# Side-chain swaps in a minibinder against a BMERB domain-containing protein

The target is a BMERB domain-containing protein from Strongyloidea, or possibly one domain of it: MQNKINRIHEELSNCLSTLEKGIEDYEKKKIAQLNEICVLSAQISELTDRVEKARLRENELAERIARWVEYLKEQKEKMLSRDSRLCATGTLSAAISEDIEYNINMLMEMRQRVDAKLAETKSRKREHKACYLELIKPSKNINAVL

The starting design is an 82-residue minibinder: SSDDSEEELEEALEEDLAEFHRRHTRVNQRFHRAVRDAGDDLEELEEAGEDLIEELQEVKDDALDRIDRRLARAAADDDDDD

Computed backbone of the complex, before any changes:
Amino acid sequence: MQNKINRIHEELSNCLSTLEKGIEDYEKKKIAQLNEICVLSAQISELTDRVEKARLRENELAERIARWVEYLKEQKEKMLSRDSRLCATGTLSAAISEDIEYNINMLMEMRQRVDAKLAETKSRKREHKACYLELIKPSKNINAVL
Amino acid sequence: SSDDSEEELEEALEEDLAEFHRRHTRVNQRFHRAVRDAGDDLEELEEAGEDLIEELQEVKDDALDRIDRRLARAAADDDDDD
Repeated sequence: MQNKINRIHEELSNCLSTLEKGIEDYEKKKIAQLNEICVLSAQISELTDRVEKARLRENELAERIARWVEYLKEQKEKMLSRDSRLCATGTLSAAISEDIEYNINMLMEMRQRVDAKLAETKSRKREHKACYLELIKPSKNINAVL
Repeated sequence: SSDDSEEELEEALEEDLAEFHRRHTRVNQRFHRAVRDAGDDLEELEEAGEDLIEELQEVKDDALDRIDRRLARAAADDDDDD
């Protein structure tokens, strides 16, 4: 009688200890998962900020190129106006005007390279946003347990 | 004598414009090489554009300054000949 009672008590104690260890292990894994999500979220936020800074820099350069194009157009007009007053060398003014137009075309090519970079940067920004939304998706986490 | 002075001024101005064009062409050649060498490097492209504008401003300012000085001297000489 007493030996059966002692054996049952020992088995219940072992079961409780096993359950307590299981609960502790589950809580440790849950805390580790939450920490990993926080780290990844911070990394995505930092990368998103760097991509936004790149986008602003690329837009700034595109605006500088536009101002350089306008400056060259103004210089071309001033040169043609001054040539008509000097009246001596229409052929030389035409050559200078062609050189300025070629510089404008080269600046427009630079603009196309900047616009291509901007399109890549916008694509990366969309990718980072998609990664963040997938990271916080509730179906992967708590809803599946509850 | 006044005809000779006007012809000399016109020849000097034509040479000033020809020198302006030669300097402008050298600036263009440096710019084209810099853009080609930069490829897609935005910092190198920006530097190439900055150098272009700075060099063209210098070439233009030097040419206008020389032309304006020639015209001012020609005007002063006409006043003194009376």

The site is largely helical, and two binder helices cover it. The first runs along the target's Leu92, Ile96, Met106 and Met110, a nonpolar track interrupted by Asp99 and Asn103. The binder turns beside target Arg113, and its second helix returns past the target's Arg57, Leu61, Arg64, Trp68 and Tyr71.

All structures and effects on binding here are computational predictions, not measurements. Each mutant is made by swapping binder residues in the running best, initially the starting design.

## Leu42Arg

The binder with Leu42Arg is predicted to be a weaker hit than the running best. Leu42, early in the second helix, sits among the target's Glu58, Leu61, Val114 and Lys117. The mutant cannot be placed reliably, but a charged group probably suits the nonpolar part of this patch poorly.

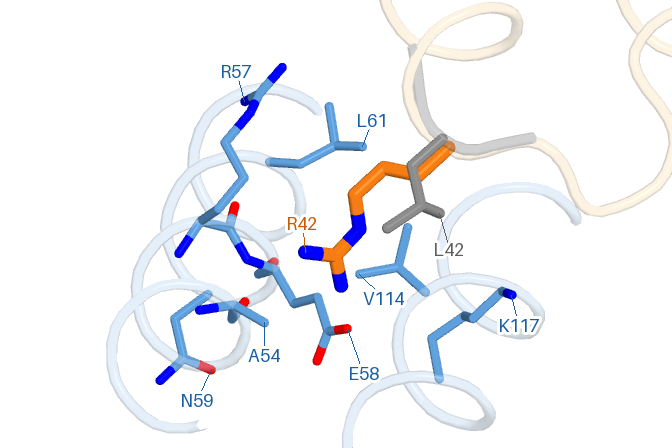
Leu42Arg is overlaid on the earlier pose, with the old side chain gray, the new one orange and target residues, including Glu58, Leu61, Val114 and Lys117, blue. The close-ups each come from a single predicted structure, whose polar contacts are dashed; some don't hold up in repeat predictions, and the text doesn't count them.

## Glu46Pro/Ile53Val

Once Glu46Pro/Ile53Val is introduced, predicted binding weakens. In the second helix, Glu46 forms salt bridges with target Arg57 and Arg64, while Ile53 rests against target Trp68, Tyr71 and Leu72. Proline removes the charge and tends to disrupt helices, and valine has a shorter reach. No dependable pose emerges, and either swap could be responsible.

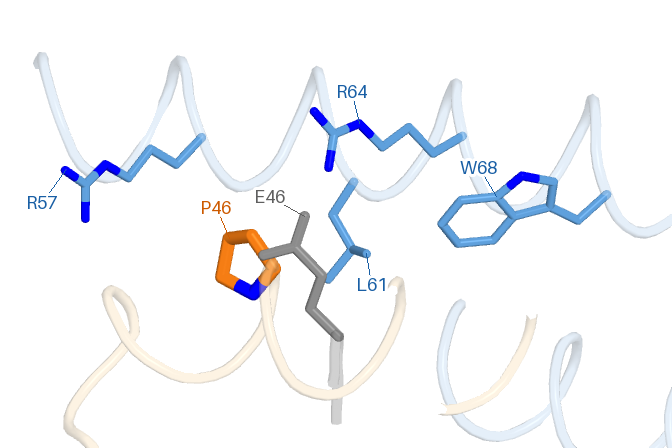
Glu46Pro is shown with target Arg57, Leu61, Arg64 and Trp68.

## Asp40Asn/Leu64Ala

Judged against the running best, the Asp40Asn/Leu64Ala mutant's modelled hold is about the same. Asp40, in the binder's loop, only grazes target Arg113 and Lys117, and asparagine still brushes Arg113. Further along the binder, alanine gives up Leu64's faint contact with target Arg82. Both original side chains seem to contribute little, and the swaps are not kept.

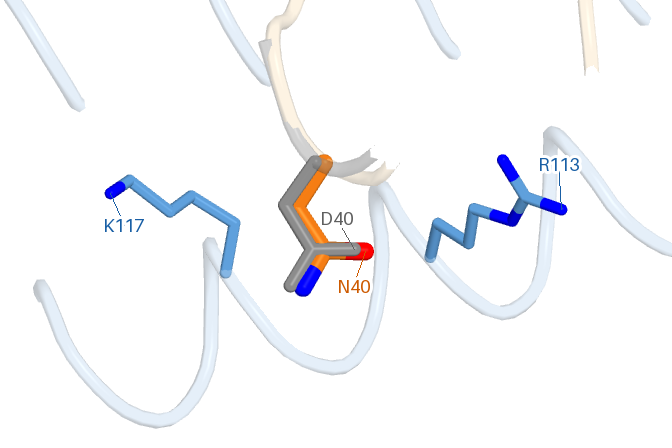
Asp40Asn appears beside target Arg113 and Lys117.

## Leu45Asp

The Leu45Asp mutant's predicted affinity decreases. Leu45, in the second helix, lies against target Met110 and Arg113. Aspartate might in principle pair with the arginine, but the mutant finds no convincing pose, suggesting that leucine's nonpolar fit matters more.

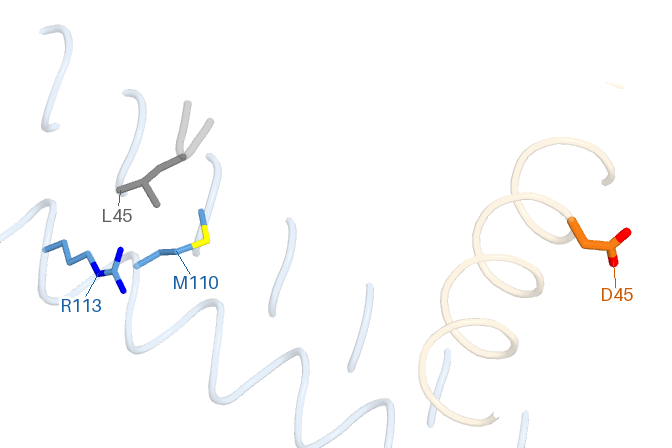
Leu45Asp is overlaid on the earlier pose near target Met110 and Arg113.

## Gly49Leu/Ile53Leu

With Gly49Leu/Ile53Leu, the binder is a weaker predicted hit than the running best. Gly49 skims target Trp68, one helical turn from binder Ile53. The swaps add bulk at the first position and move a branch point at the second. Either could spoil the fit around that tryptophan, though the mutant's placement is uncertain.

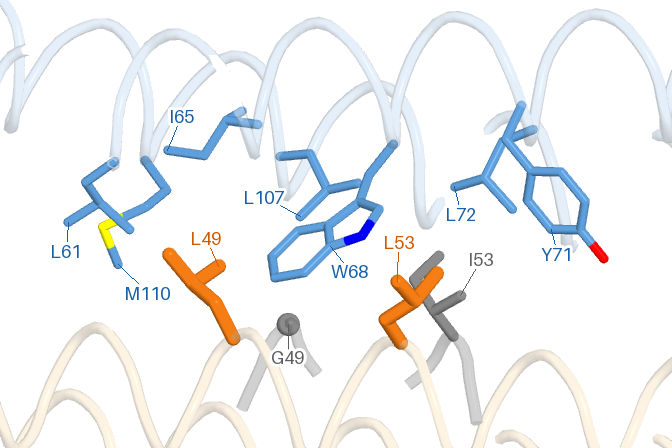
Gly49Leu and Ile53Leu are shown with target residues including Trp68, Tyr71 and Leu72.

## Phe31Tyr/Asp40Gln

Once Phe31Tyr/Asp40Gln is introduced, the design is expected to bind more weakly. Phe31, in the first helix, nestles against target Met106, Leu107 and Met110, whereas Asp40 is peripheral. Burying a hydroxyl among those nonpolar groups is a plausible cost, but the swaps are not separated and the new contacts are unresolved.

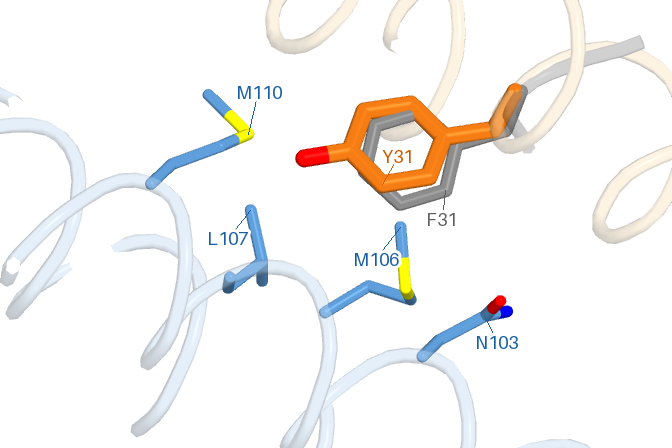
Phe31Tyr is superimposed on the earlier pose among target Asn103, Met106, Leu107 and Met110.

## Leu45Trp

Against the running best, the Leu45Trp mutant's computed hold is looser. Leucine's contacts with target Met110 and Arg113 again give way to an uncertain pose. Since both a small acid and a large aromatic lose ground, this position appears to need moderate size as well as nonpolar character.

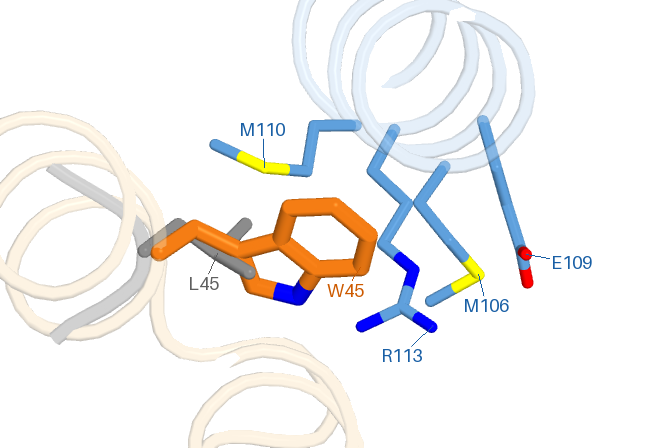
Leu45Trp is laid onto the earlier pose beside target Met106, Glu109, Met110 and Arg113.

## Leu64Glu/Asp68Asn

The Leu64Glu/Asp68Asn mutant's predicted affinity increases, making it the running best. Late in the second helix, Glu64 forms a salt bridge with target Arg82, which leucine hardly reached. Binder position 68 has no persistent contact before or after. Elsewhere, binder Asn28 gains a hydrogen bond to target Asp99, and binder Lys60 meets target Gln75. The charge pair may help, but the gain belongs to the swaps jointly.

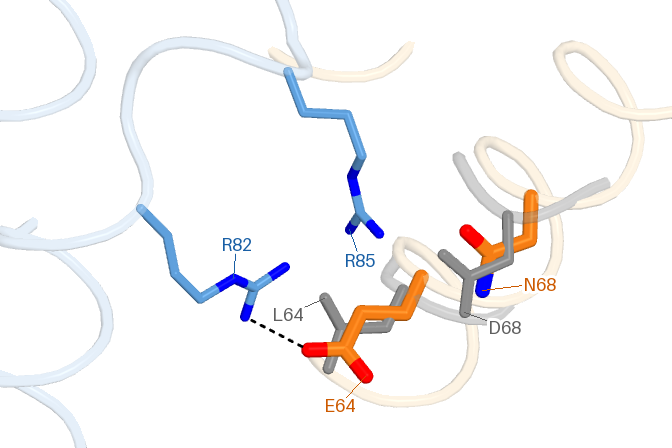
Leu64Glu and Asp68Asn are shown with target Arg82 and Arg85.

## Asn28Asp

The binder with Asn28Asp is predicted to be a far weaker hit than the running best. From the first helix, Asn28 hydrogen-bonds to target Asp99 and Asn103. Aspartate has a similar shape, but lacks the amide's donor group and brings negative charge beside Asp99. That mismatch may explain why no reliable pose is found.

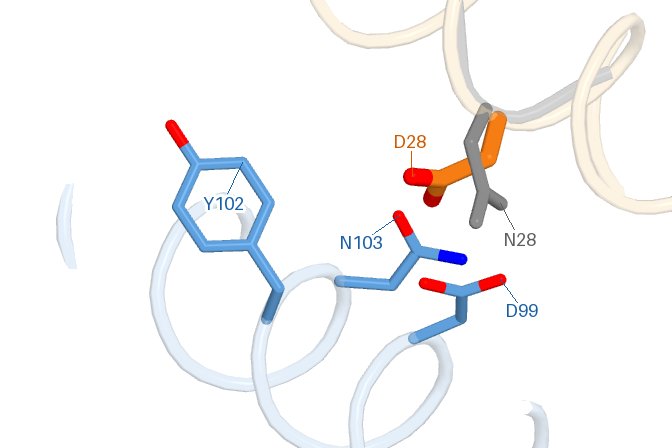
Asn28Asp is overlaid on the earlier pose with target Asp99, Tyr102 and Asn103.

## Glu46Gln

Once Glu46Gln is introduced, modelled binding becomes much weaker. Glutamine preserves glutamate's length but cannot form its salt bridges to target Arg57 and Arg64. Although the mutant's contacts cannot be assigned, so large a loss from so small a swap points to the importance of the charge.

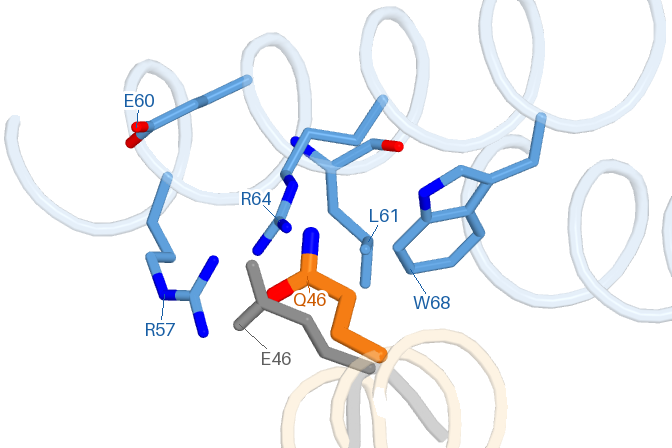
Glu46Gln is set on the earlier pose near target Arg57, Leu61 and Arg64.

## Gly39Glu/Gly49Trp

Judged against the running best, the Gly39Glu/Gly49Trp mutant's predicted hold is far looser. The backbone of Gly39, in the binder's loop, hydrogen-bonds to target Arg113, and Gly49 lies by target Trp68. Glutamate might strain the turn, and tryptophan might crowd the interface. There is no trustworthy pose to distinguish these explanations.

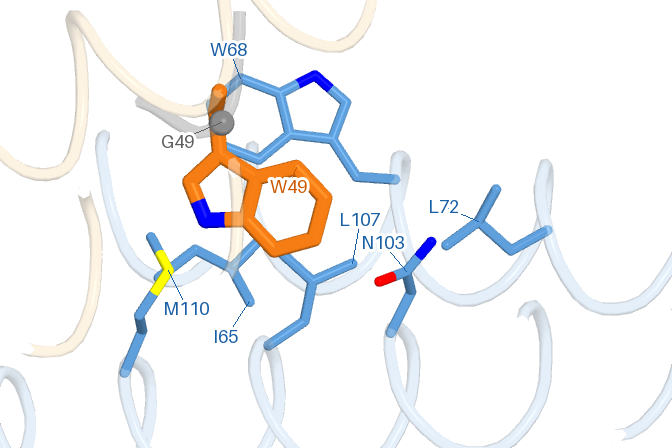
Gly49Trp is superimposed on the earlier pose among target Ile65, Trp68, Leu107 and Met110.

## Phe20Tyr

The Phe20Tyr mutant's computed affinity increases greatly, and it becomes the running best. In the first helix, Phe20 touches target Met79 and Ile96. Tyrosine lies against target Leu92, Ile96 and Asp99 and hydrogen-bonds to the aspartate. Binder His24 also gains a hydrogen bond to target Asn103, while binder Asn28 loses its bond to Asp99. A ring with a polar tip seems well suited to this boundary between nonpolar and charged surface.

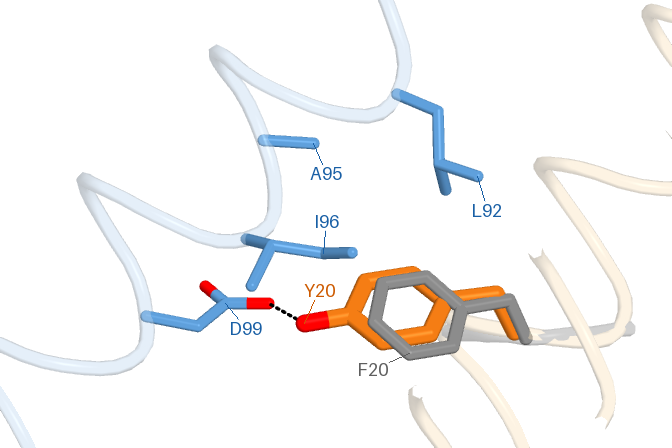
Phe20Tyr is shown with target Leu92, Ala95, Ile96 and Asp99, the old binder laid onto the new pose.

## His21Phe

With His21Phe, the binder is a much weaker predicted hit than the running best. His21, in the first helix, only brushes target Ala95 and Asp99, whereas phenylalanine presses against target Leu92, Ala95 and Ile96. Other contacts appear too, but binder Tyr20 no longer rests against target Asp99, and binder His24 loses its bond to target Asn103. Closer local packing may come at the neighbors' expense, though the contacts do not explain the size of the drop.

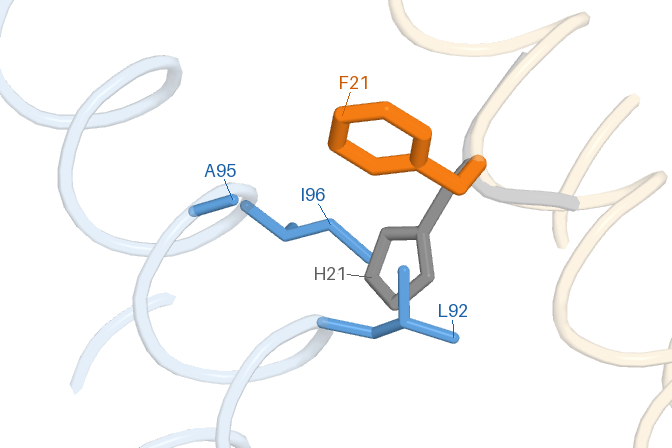
His21Phe appears with target Leu92, Ala95 and Ile96, the old binder overlaid on the new pose.

## Ile53Glu

Once Ile53Glu is introduced, the design is predicted to bind less tightly. Glutamate retains contact with target Trp68 and Tyr71 and adds a hydrogen bond to the tryptophan, but loses target Leu72. The pose shifts, rearranging contacts along the first helix. The new bond probably cannot repay the cost of placing a charge in this hydrophobic patch.

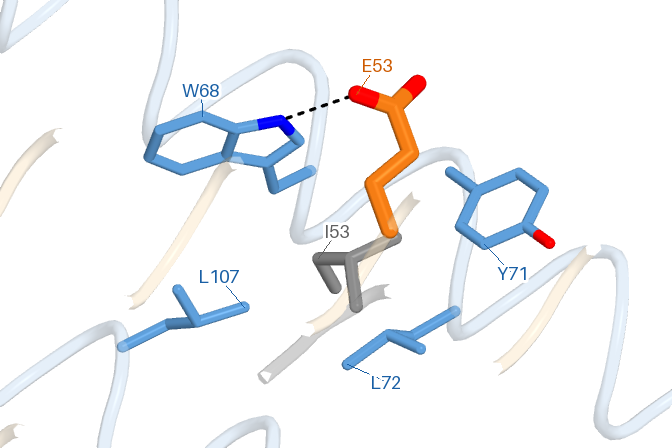
Ile53Glu is shown among target Trp68, Tyr71, Leu72 and Leu107.

## Tyr20Ile/Val35Ala

Compared with the running best, the Tyr20Ile/Val35Ala mutant has a far looser modelled hold. Isoleucine removes both the ring that meets target Leu92 and Ile96 and the hydroxyl available to target Asp99. Val35, late in the first helix, only lightly touches target Met110 and Arg113 at this stage. Losing tyrosine is the likelier cause, but neither swap is tested alone and the pose is unresolved.

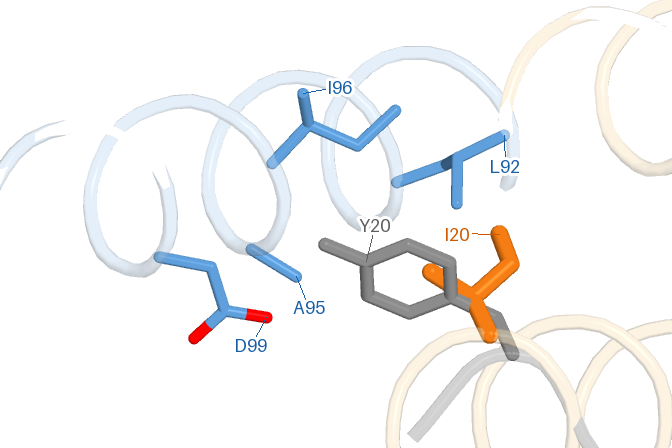
Tyr20Ile is laid onto the earlier pose beside target Leu92, Ala95, Ile96 and Asp99.

## Leu17His/Asn28Ser

The Leu17His/Asn28Ser mutant's predicted affinity increases, and both swaps enter the running best. Where binder Leu17 touched target Leu92, histidine reaches from the first helix to a target loop, hydrogen-bonding to the backbone of Arg85 and meeting Leu86 and Ala88. Binder Ser28 keeps the bond to target Asn103 but gives up contact with target Tyr102 and Met106. Engaging the loop may drive the gain, although serine's share is unknown.

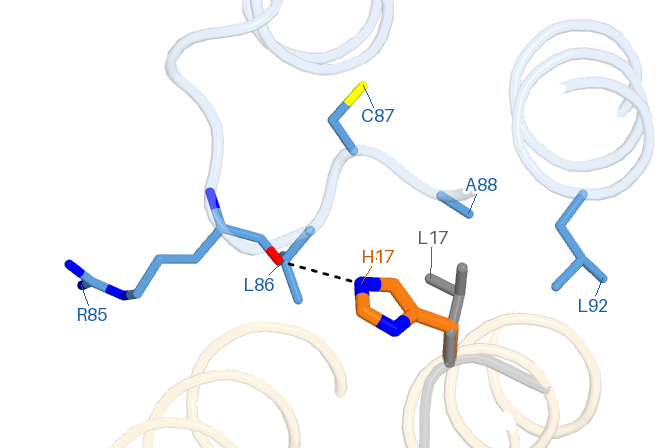
Leu17His is shown with target Arg85, Leu86, Ala88 and Leu92, the old binder superimposed on the new pose.

## Gly49Met

The binder with Gly49Met is predicted to be a weaker hit than the running best. Methionine reaches target Ile65, Trp68, Leu107 and Met110, where glycine made little contact. However, binder Glu50 loses contact with target Trp68, and binder Lys60 with target Gln75. The side chain may wedge the second helix outward, consistent with the paired mutants that put leucine or tryptophan here.

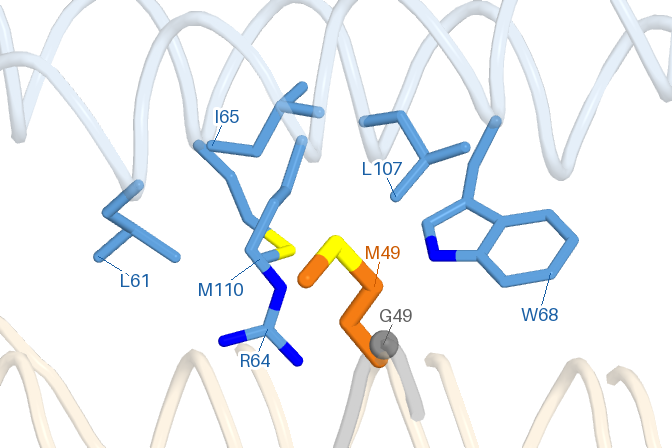
Gly49Met appears among target residues including Ile65, Trp68, Leu107 and Met110.

## Leu17His/Phe20Tyr/Asn28Ser/Leu64Glu/Asp68Asn

The best design overall combines these five swaps: SSDDSEEELEEALEEDHAEYHRRHTRVSQRFHRAVRDAGDDLEELEEAGEDLIEELQEVKDDAEDRINRRLARAAADDDDDD

It is predicted to bind far better than the starting design, and its interface is modelled with confidence. Some contacts have changed since the swaps entered. Binder Tyr20 now lies against target Met79, Leu86 and Ile96, and binder Thr25 supplies the hydrogen bond to target Asp99. Binder Glu64 touches target Leu86 and lacks its earlier salt bridge, while binder Asn68 hydrogen-bonds to target Arg85.

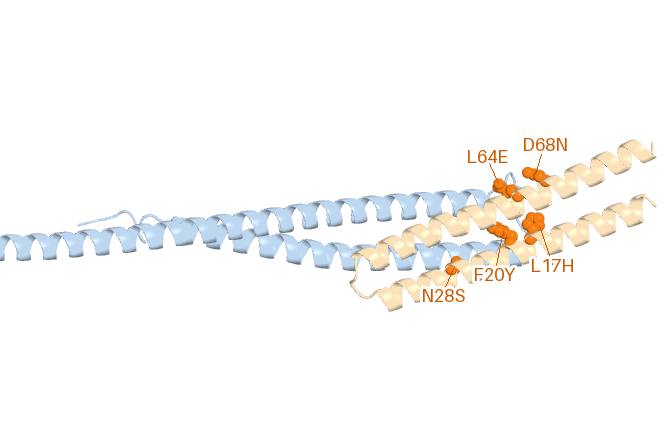
The final complex has the target in pale blue, the binder in pale orange and side chains that differ from the start as orange spheres.

## What this target wants from a binder

The predictions favor a closely fitted nonpolar core, made of binder Phe31, Leu42, Leu45 and Ile53, beside an acid at binder position 46 that pairs with target Arg57 and Arg64. Tyrosine at binder position 20 gives the clearest single gain. The binder pairs His17 with Ser28 and Glu64 with Asn68 are also favored, placing polar side chains by the target's loop and a neutral hydrogen-bonding partner at target Asn103.

On the binder, the predictions argue against arginine at 42, acids at 28, 45 or 53, loss of charge at 46, phenylalanine at 21, tryptophan at 45 and bulky replacements for Gly49. They favor judging a swap by the whole interface, since a side chain can gain contacts while the design loses predicted affinity.